# Side-chain recognition between a minibinder and an archaeal thioredoxin-like protein

The target was a thioredoxin-like fold domain-containing protein from Archaea.

Target sequence: MKMTTVELYYSDTCLTCHQVRALLMETLPKTVKFKEINTSYPEGKQKASELNIMSVPTVVIDKDVVFVGRVSKDELLKELSLRK

Starting minibinder sequence: NKNNGNMSEEDMVKENLKFMDKLAEDPEEALKFREPILKVILLIIEFAKKKGGKEELEKFKDYVERTYKKVAKDKEAFAKFLKKVLKKIRKFL

All structures and effects described here were predicted by computation, and none was checked by experiment.

## The binder's N-terminal loop and first helix

The first mutant, N6Y in the binder's N-terminal loop, ranked about the same as the starting design. Neither sequence could be placed on the target with confidence, so there was no telling whether the larger, aromatic side chain had found a partner. The starting sequence remained the working design, the standard against which the next change was judged.

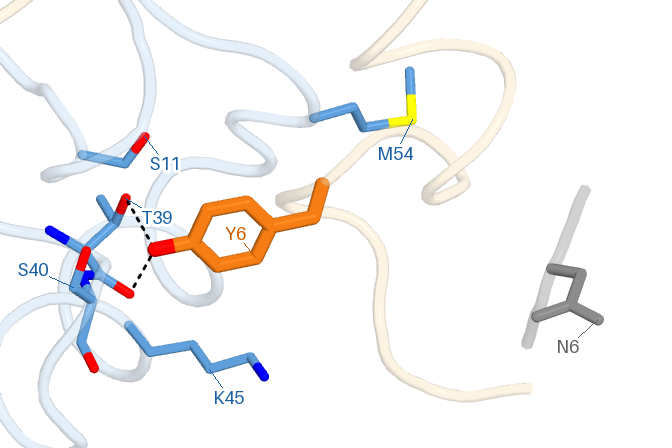
N6Y near target Thr39, Lys45 and Met54, with the old binder laid onto the new pose, the old side chain in gray, the new one in orange and target residues in blue. In every panel, a dashed line is a polar contact in that particular model; some don't hold up in repeat predictions, and the text doesn't count them.

N16F, in the first helix, was predicted to be harmful. It exchanged a small amide that can donate and accept hydrogen bonds for a bulky nonpolar ring. The binding geometry was uncertain before and after, so no particular contact could be blamed, and the change was dropped.

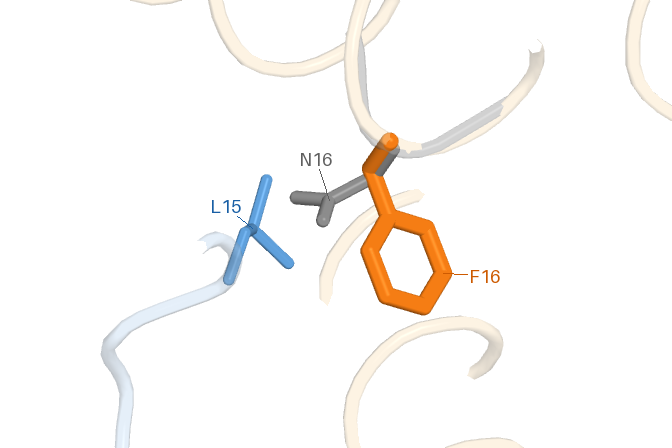
N16F beside target Leu15, with the old binder superposed on the new pose.

One helical turn farther along, M20E reduced predicted binding and was also set aside. A charged carboxylate is generally a poor substitute for methionine wherever the side chain must be buried. Without a reliable model of either complex, however, that explanation remained a conjecture.

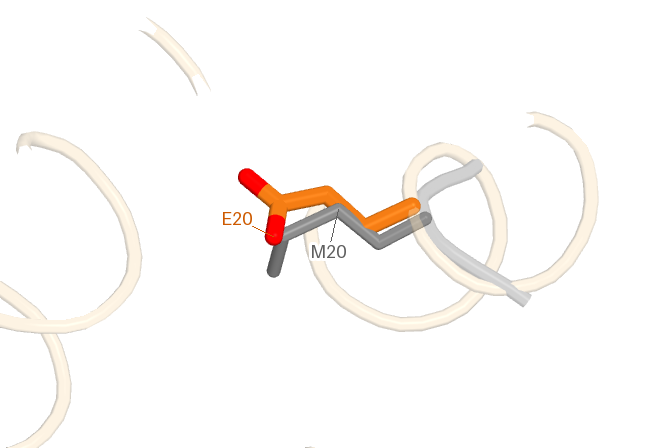
M20E, with the old binder laid onto the new pose and no target residue near enough to be drawn.

The neighbouring change F19V greatly improved predicted binding, and this mutant became the working design. With Phe19 the binder had lacked a well-defined position on the target, whereas now it took one up, with its Val19 resting against target Leu15. The phenyl ring may have been too large to let the first helix approach, while valine offered a nonpolar surface in much less space.

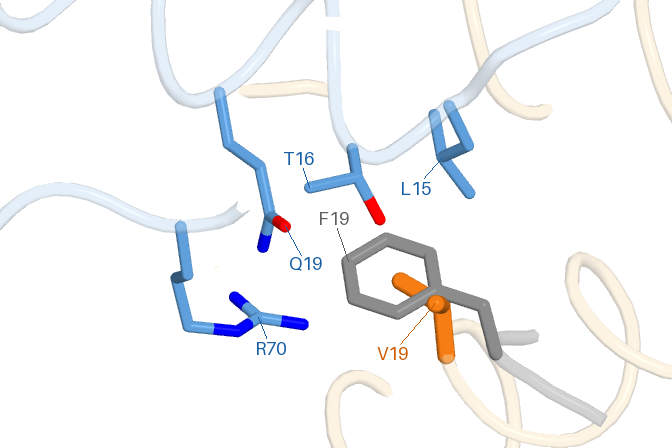
F19V among target Leu15, Thr16, Gln19 and Arg70.

## Along the target helix and its neighbouring loops

K32Y, in the binder's second helix, ranked worse than the new working design. Binder Lys32 had formed a salt bridge with target Glu26, while the tyrosine only grazed target Ala22. A charge pair had apparently been traded for too little nonpolar contact to compensate, and the lysine was retained.

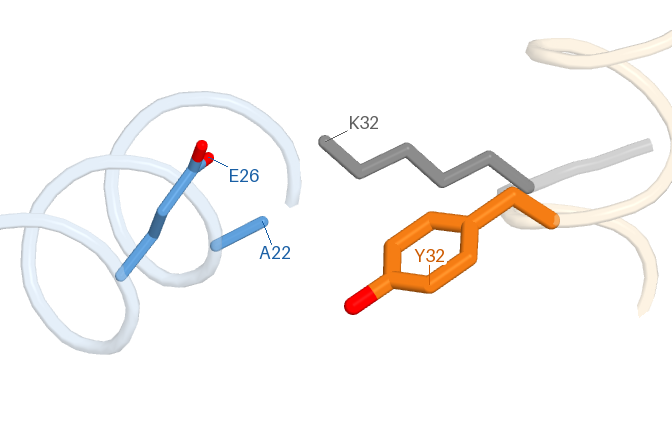
K32Y opposite target Ala22 and Glu26.

A double mutant combined N16T and M20F in the first helix, and it was predicted to destabilize the complex severely. Binder Asn16 had hydrogen-bonded to the backbone of target Thr13 and Leu15, and binder Met20 had lain against that same leucine. After the changes, the binder could no longer be placed reliably. Threonine may have been too short to reach the backbone groups, or the rigid ring may have fitted poorly where a flexible methionine had been. The effects could not be separated, and neither change was kept.

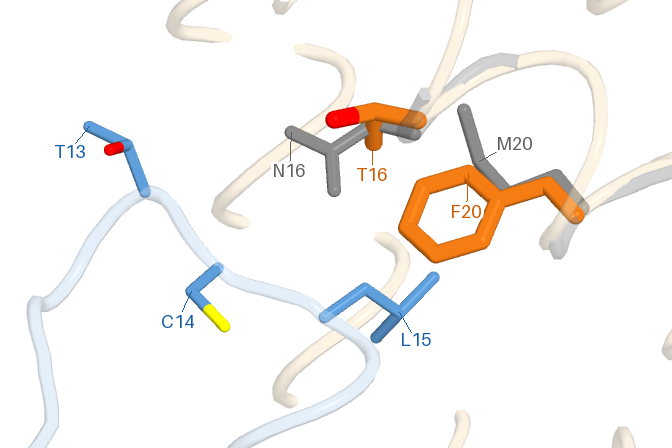
N16T and M20F near target Thr13, Cys14 and Leu15, with the mutant laid onto the earlier design's pose.

Predicted binding was unchanged by N3R, close to the binder's N terminus. Asparagine and arginine both made only glancing contact with target Met54, which suggested that extra length and a positive charge had little to act on there. The working design stayed as it was.

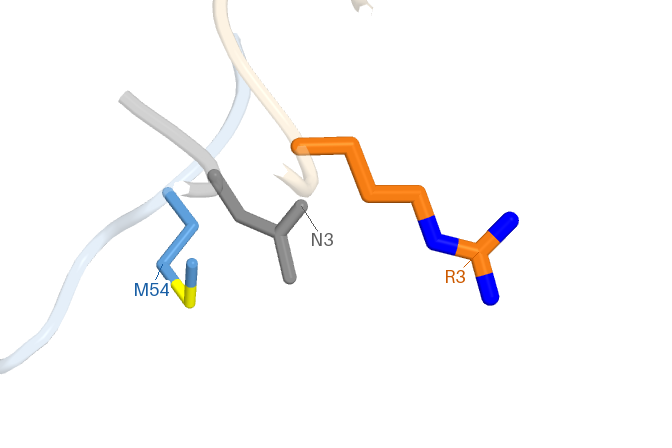
N3R next to target Met54.

L23V, toward the end of the first helix, was predicted to be harmless but brought no advantage. Binder Leu23 had brushed target Leu15 and Gln19, and valine kept only the light contact with Gln19. Elsewhere, binder Glu29 gained a hydrogen bond to that glutamine. These differences may have cancelled or may simply have mattered little, and the leucine stayed.

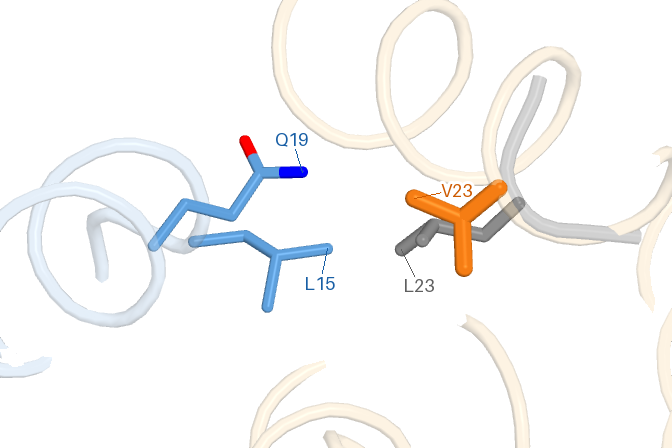
L23V with target Leu15 and Gln19.

The next mutant paired N6Y in the loop with K22E in the first helix, and together they were predicted to be helpful. Neither original residue had held a steady contact with the target. Binder Tyr6 now hydrogen-bonded to target Thr39 and leaned on target Met54, while binder Glu22 formed a salt bridge with target Arg70. Both changes entered the working design.

Each made chemical sense. Tyrosine combines a nonpolar ring with a polar tip, which suits a mixed surface, and glutamate complements an arginine that lysine would tend to repel. The gain could not be assigned to either alone, because the earlier test of N6Y had been made in a binder that still carried Phe19 and had no settled binding geometry.

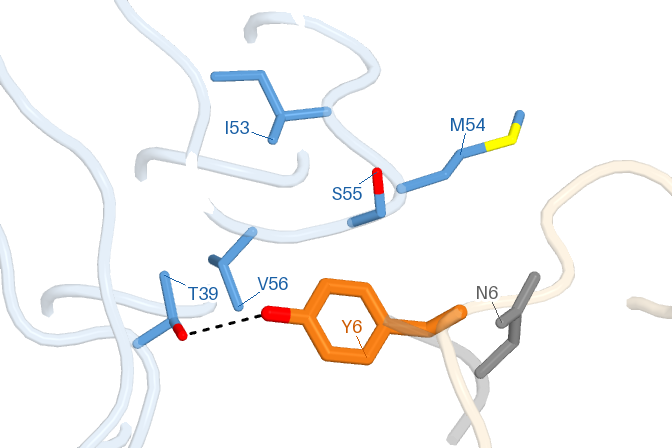
N6Y beside target Thr39, Ile53, Met54, Ser55 and Val56.

## The target-facing sides of the binder helices

M12I, early in the first helix, was expected to hurt binding and was not adopted. Binder Met12 had nestled against target Thr13 and Cys14, but isoleucine scarcely reached Thr13. Other binder residues were affected too: Tyr6 lost its hydrogen bond to target Thr39 and its contact with target Met54, although it picked up target Lys45, and Leu43 parted from target Thr13. Since both side chains at position 12 were nonpolar, the likely difference was shape, with the long, unbranched methionine reaching a surface that the branched isoleucine could not.

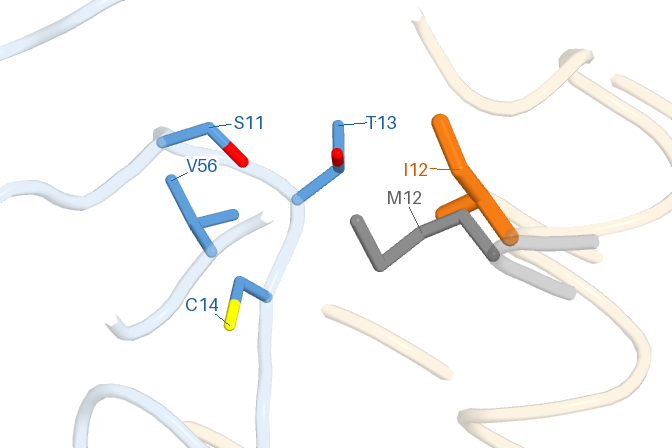
M12I near target Ser11, Thr13, Cys14 and Val56.

With E15W, also in the first helix, the design ranked worse. Binder Glu15 had only skimmed target Thr16, and tryptophan made fuller contact with it. Binder Val19 and Leu23 also settled against target Thr16 and Leu15, respectively. Against these gains, binder Tyr6 lost its hydrogen bond to target Thr39, and binder Met12 came away from target Cys14. The large indole seemed to have bought local packing at the expense of the fit elsewhere, and the change was discarded.

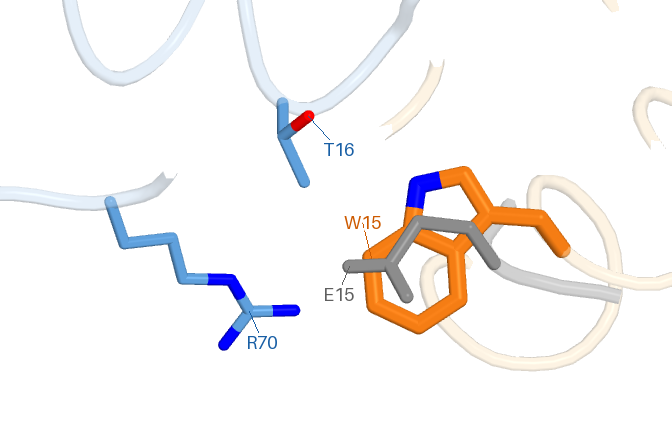
E15W with target Thr16 and Arg70.

In the second helix, I37V left predicted binding essentially unchanged. Both side chains lay against target Leu15, so the extra carbon of isoleucine appeared dispensable when a branched nonpolar group remained. The working design kept Ile37.

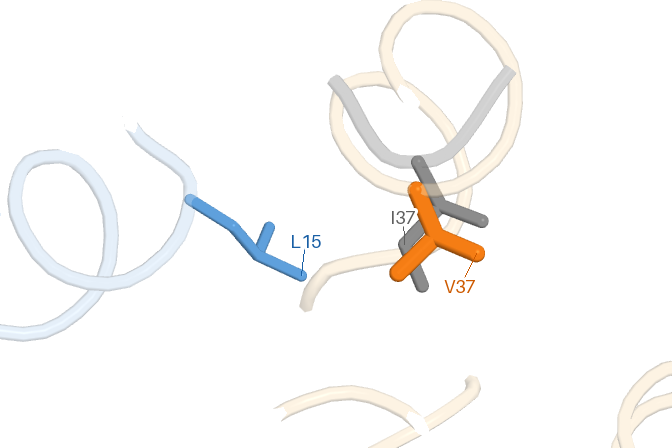
I37V beside target Leu15.

F33Q, a turn earlier in the same helix, sharply reduced predicted binding. The ring of binder Phe33 had spread across His18, Gln19 and Ala22 on the target helix, and the glutamine mutant gave no dependable model of the complex. A flexible polar amide presumably could not replace such a broad, flat nonpolar surface. The phenylalanine was retained.

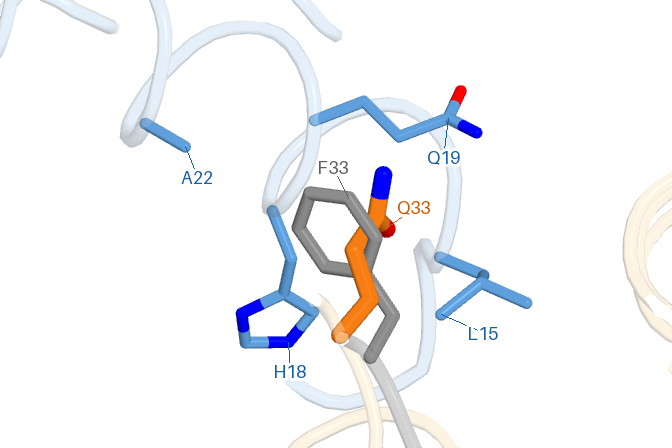
F33Q with target Leu15, His18, Gln19 and Ala22.

Back in the first helix, E15Q was predicted to stabilize the complex, and it was carried forward. The marginal contact between binder Glu15 and target Thr16 gave way to a hydrogen bond from Gln15, and binder Tyr6 gained contacts with target Lys45 and Ile53. Glutamine is nearly the same size as glutamate, but it is neutral and can donate hydrogen bonds as well as accept them. Taken with the tryptophan mutant, this suggested that the site was better served by a well-matched polar group than by added bulk.

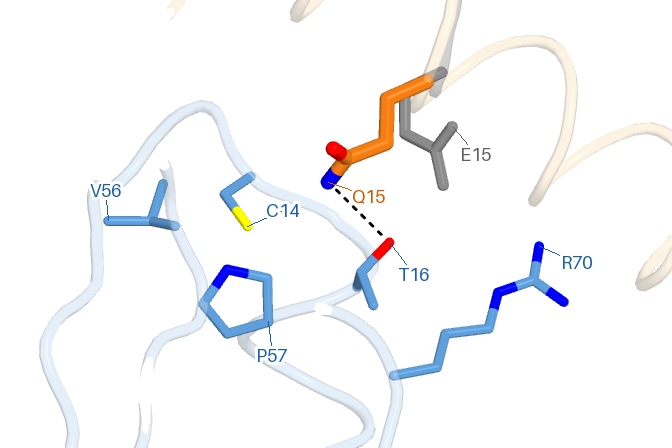
E15Q among target Cys14, Thr16, Val56, Pro57 and Arg70.

## The binder's N-terminal loop and second helix

The loop change M7F ranked worse than the working design and was not kept. Binder Met7 had rested on target Ser55 while its backbone hydrogen-bonded to the backbone of target Met54. Phenylalanine preserved the serine contact but not the hydrogen bond. Binder Tyr6 also lost its hold on target Thr39 and Lys45, and binder Met12 lost contact with target Thr13. Accommodating the ring probably displaced the loop, an example of how a side chain can govern a bond made entirely by main-chain atoms.

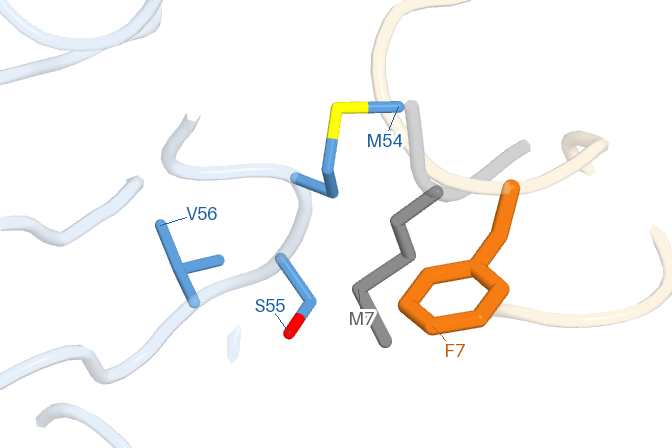
M7F alongside target Met54, Ser55 and Val56.

P36T, in the second helix, was predicted to be very harmful. Binder Pro36 had fitted against target Leu15 and His18, and with threonine the position of the binder became uncertain. Although proline is often unwelcome in a helix, here its compact ring may have supplied both a close nonpolar fit and a local backbone shape that the interface depended on. It stayed in the working design.

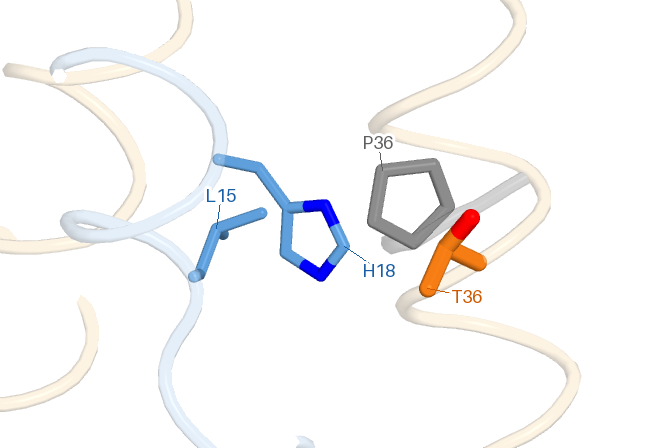
P36T near target Leu15 and His18, with the mutant superposed on the earlier design's pose.

Another change in the loop, M7L, reduced predicted binding. Leucine made no lasting contact with the target, giving up both the backbone hydrogen bond to target Met54 and the contact with target Ser55. Binder Tyr6 lost its interactions with target Thr39 and Ile53, and binder Met12 no longer met target Cys14. An aromatic and a branched replacement had now both fallen short, which pointed to the slender, flexible shape of methionine as the useful property. The binder kept Met7.

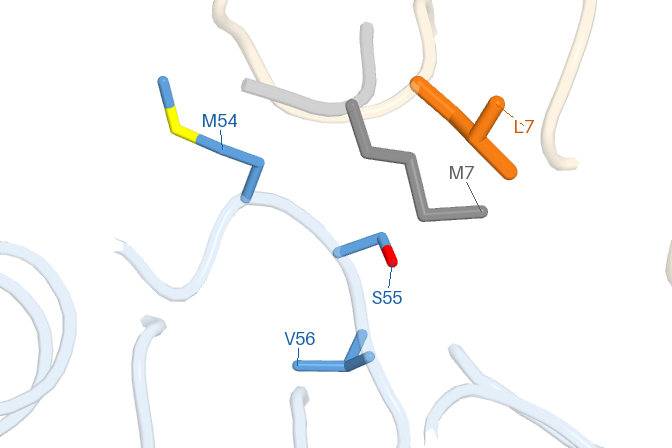
M7L alongside target Met54, Ser55 and Val56.

L43A, in the second helix, was expected to help, and it joined the working design. Alanine maintained the contact that leucine had made with target Thr13, and binder Val40, a turn away, now reached that threonine as well. Trimming the side chain plausibly let the helix sit closer to the target loop, so that a smaller residue brought its neighbour into play.

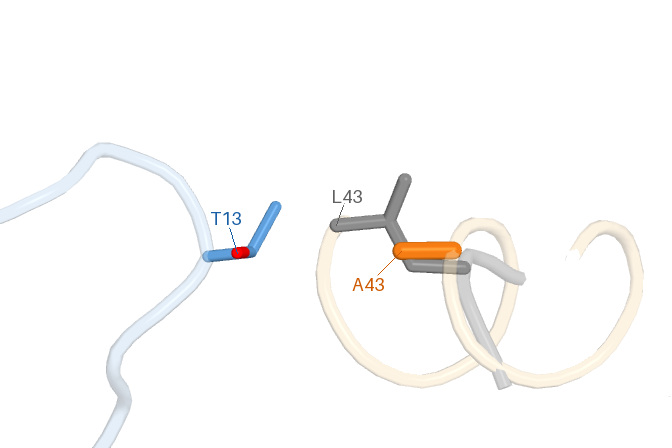
L43A next to target Thr13.

Y6D, in the loop, was predicted to destabilize the complex. Binder Tyr6 had hydrogen-bonded to target Thr39 while lying against target Lys45, Ile53 and Met54. Aspartate kept a hydrogen bond to the threonine and formed a salt bridge with the lysine, but the packing supplied by the ring disappeared. So did the backbone bond between binder Met7 and target Met54, and the contact between binder Val40 and target Thr13. The new charge pair apparently could not make up for an aromatic group that may also have steadied the loop, and tyrosine was retained.

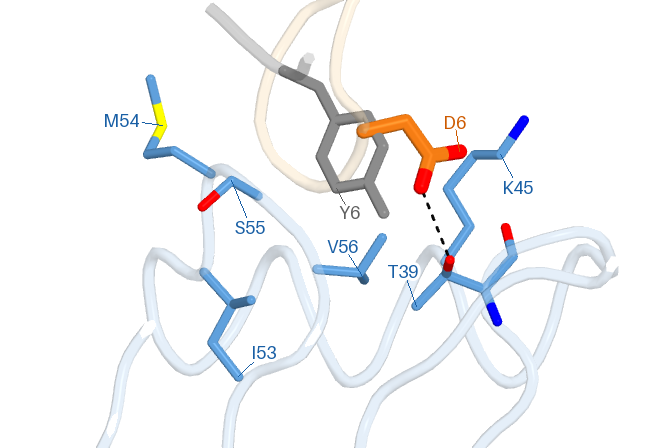
Y6D with nearby target residues, including Thr39, Lys45, Ile53 and Met54.

## The interface as a whole

The best design of the series carried N6Y, E15Q, F19V, K22E and L43A. It ranked far better than the starting design, and its interface was modelled with confidence.

Final minibinder sequence: NKNNGYMSEEDMVKQNLKVMDELAEDPEEALKFREPILKVILAIIEFAKKKGGKEELEKFKDYVERTYKKVAKDKEAFAKFLKKVLKKIRKFL

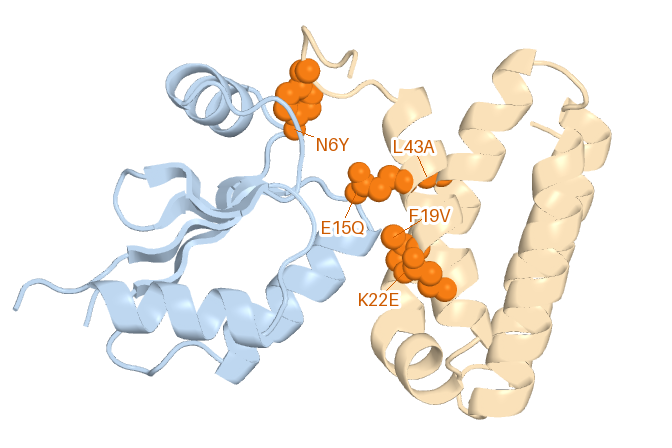
The whole final complex, with the target in pale blue, the binder in pale orange and the side chains that differ from the start as orange spheres.

The predictions favored a binder that surrounded target Leu15 with nonpolar side chains, supplied by Val19, Met20 and Leu23 of its first helix and Pro36, Ile37 and Val40 of its second. The preferred size depended on the site. Binder position 19 did much better with valine than with phenylalanine, and position 43, facing target Thr13, did better with alanine than with leucine. Binder position 33, by contrast, favored a broad aromatic ring across the target helix, while positions 23 and 37 tolerated shortening to valine.

Around this nonpolar centre, the models favored polar groups matched to particular partners. Binder Asn16 engaged the backbone of target Thr13 and Leu15, and a neutral amide at binder position 15 suited target Thr16. Lysine at binder position 32, paired with target Glu26 in an earlier model, ranked above tyrosine, although that salt bridge was not among the final contacts. Binder Glu22 complemented target Arg70, but its contribution was never isolated. Toward the binder's N terminus, the preference was for tyrosine at position 6, spanning target Thr39, Lys45, Ile53 and Met54, and for flexible methionines at positions 7 and 12, which met target Ser55 and Cys14, respectively.

The predictions weighed most heavily against phenylalanine at binder position 19, the polar replacements F33Q and P36T, and the combination of N16T with M20F. They also disfavored branching at binder positions 7 and 12, large rings at 7 and 15, and the exchange of the ring at 6 for a carboxylate. Several of these mutants kept or gained a local contact while losing others farther away, and the changes favored by the predictions were those that fitted their own site and left the rest of the interface in place.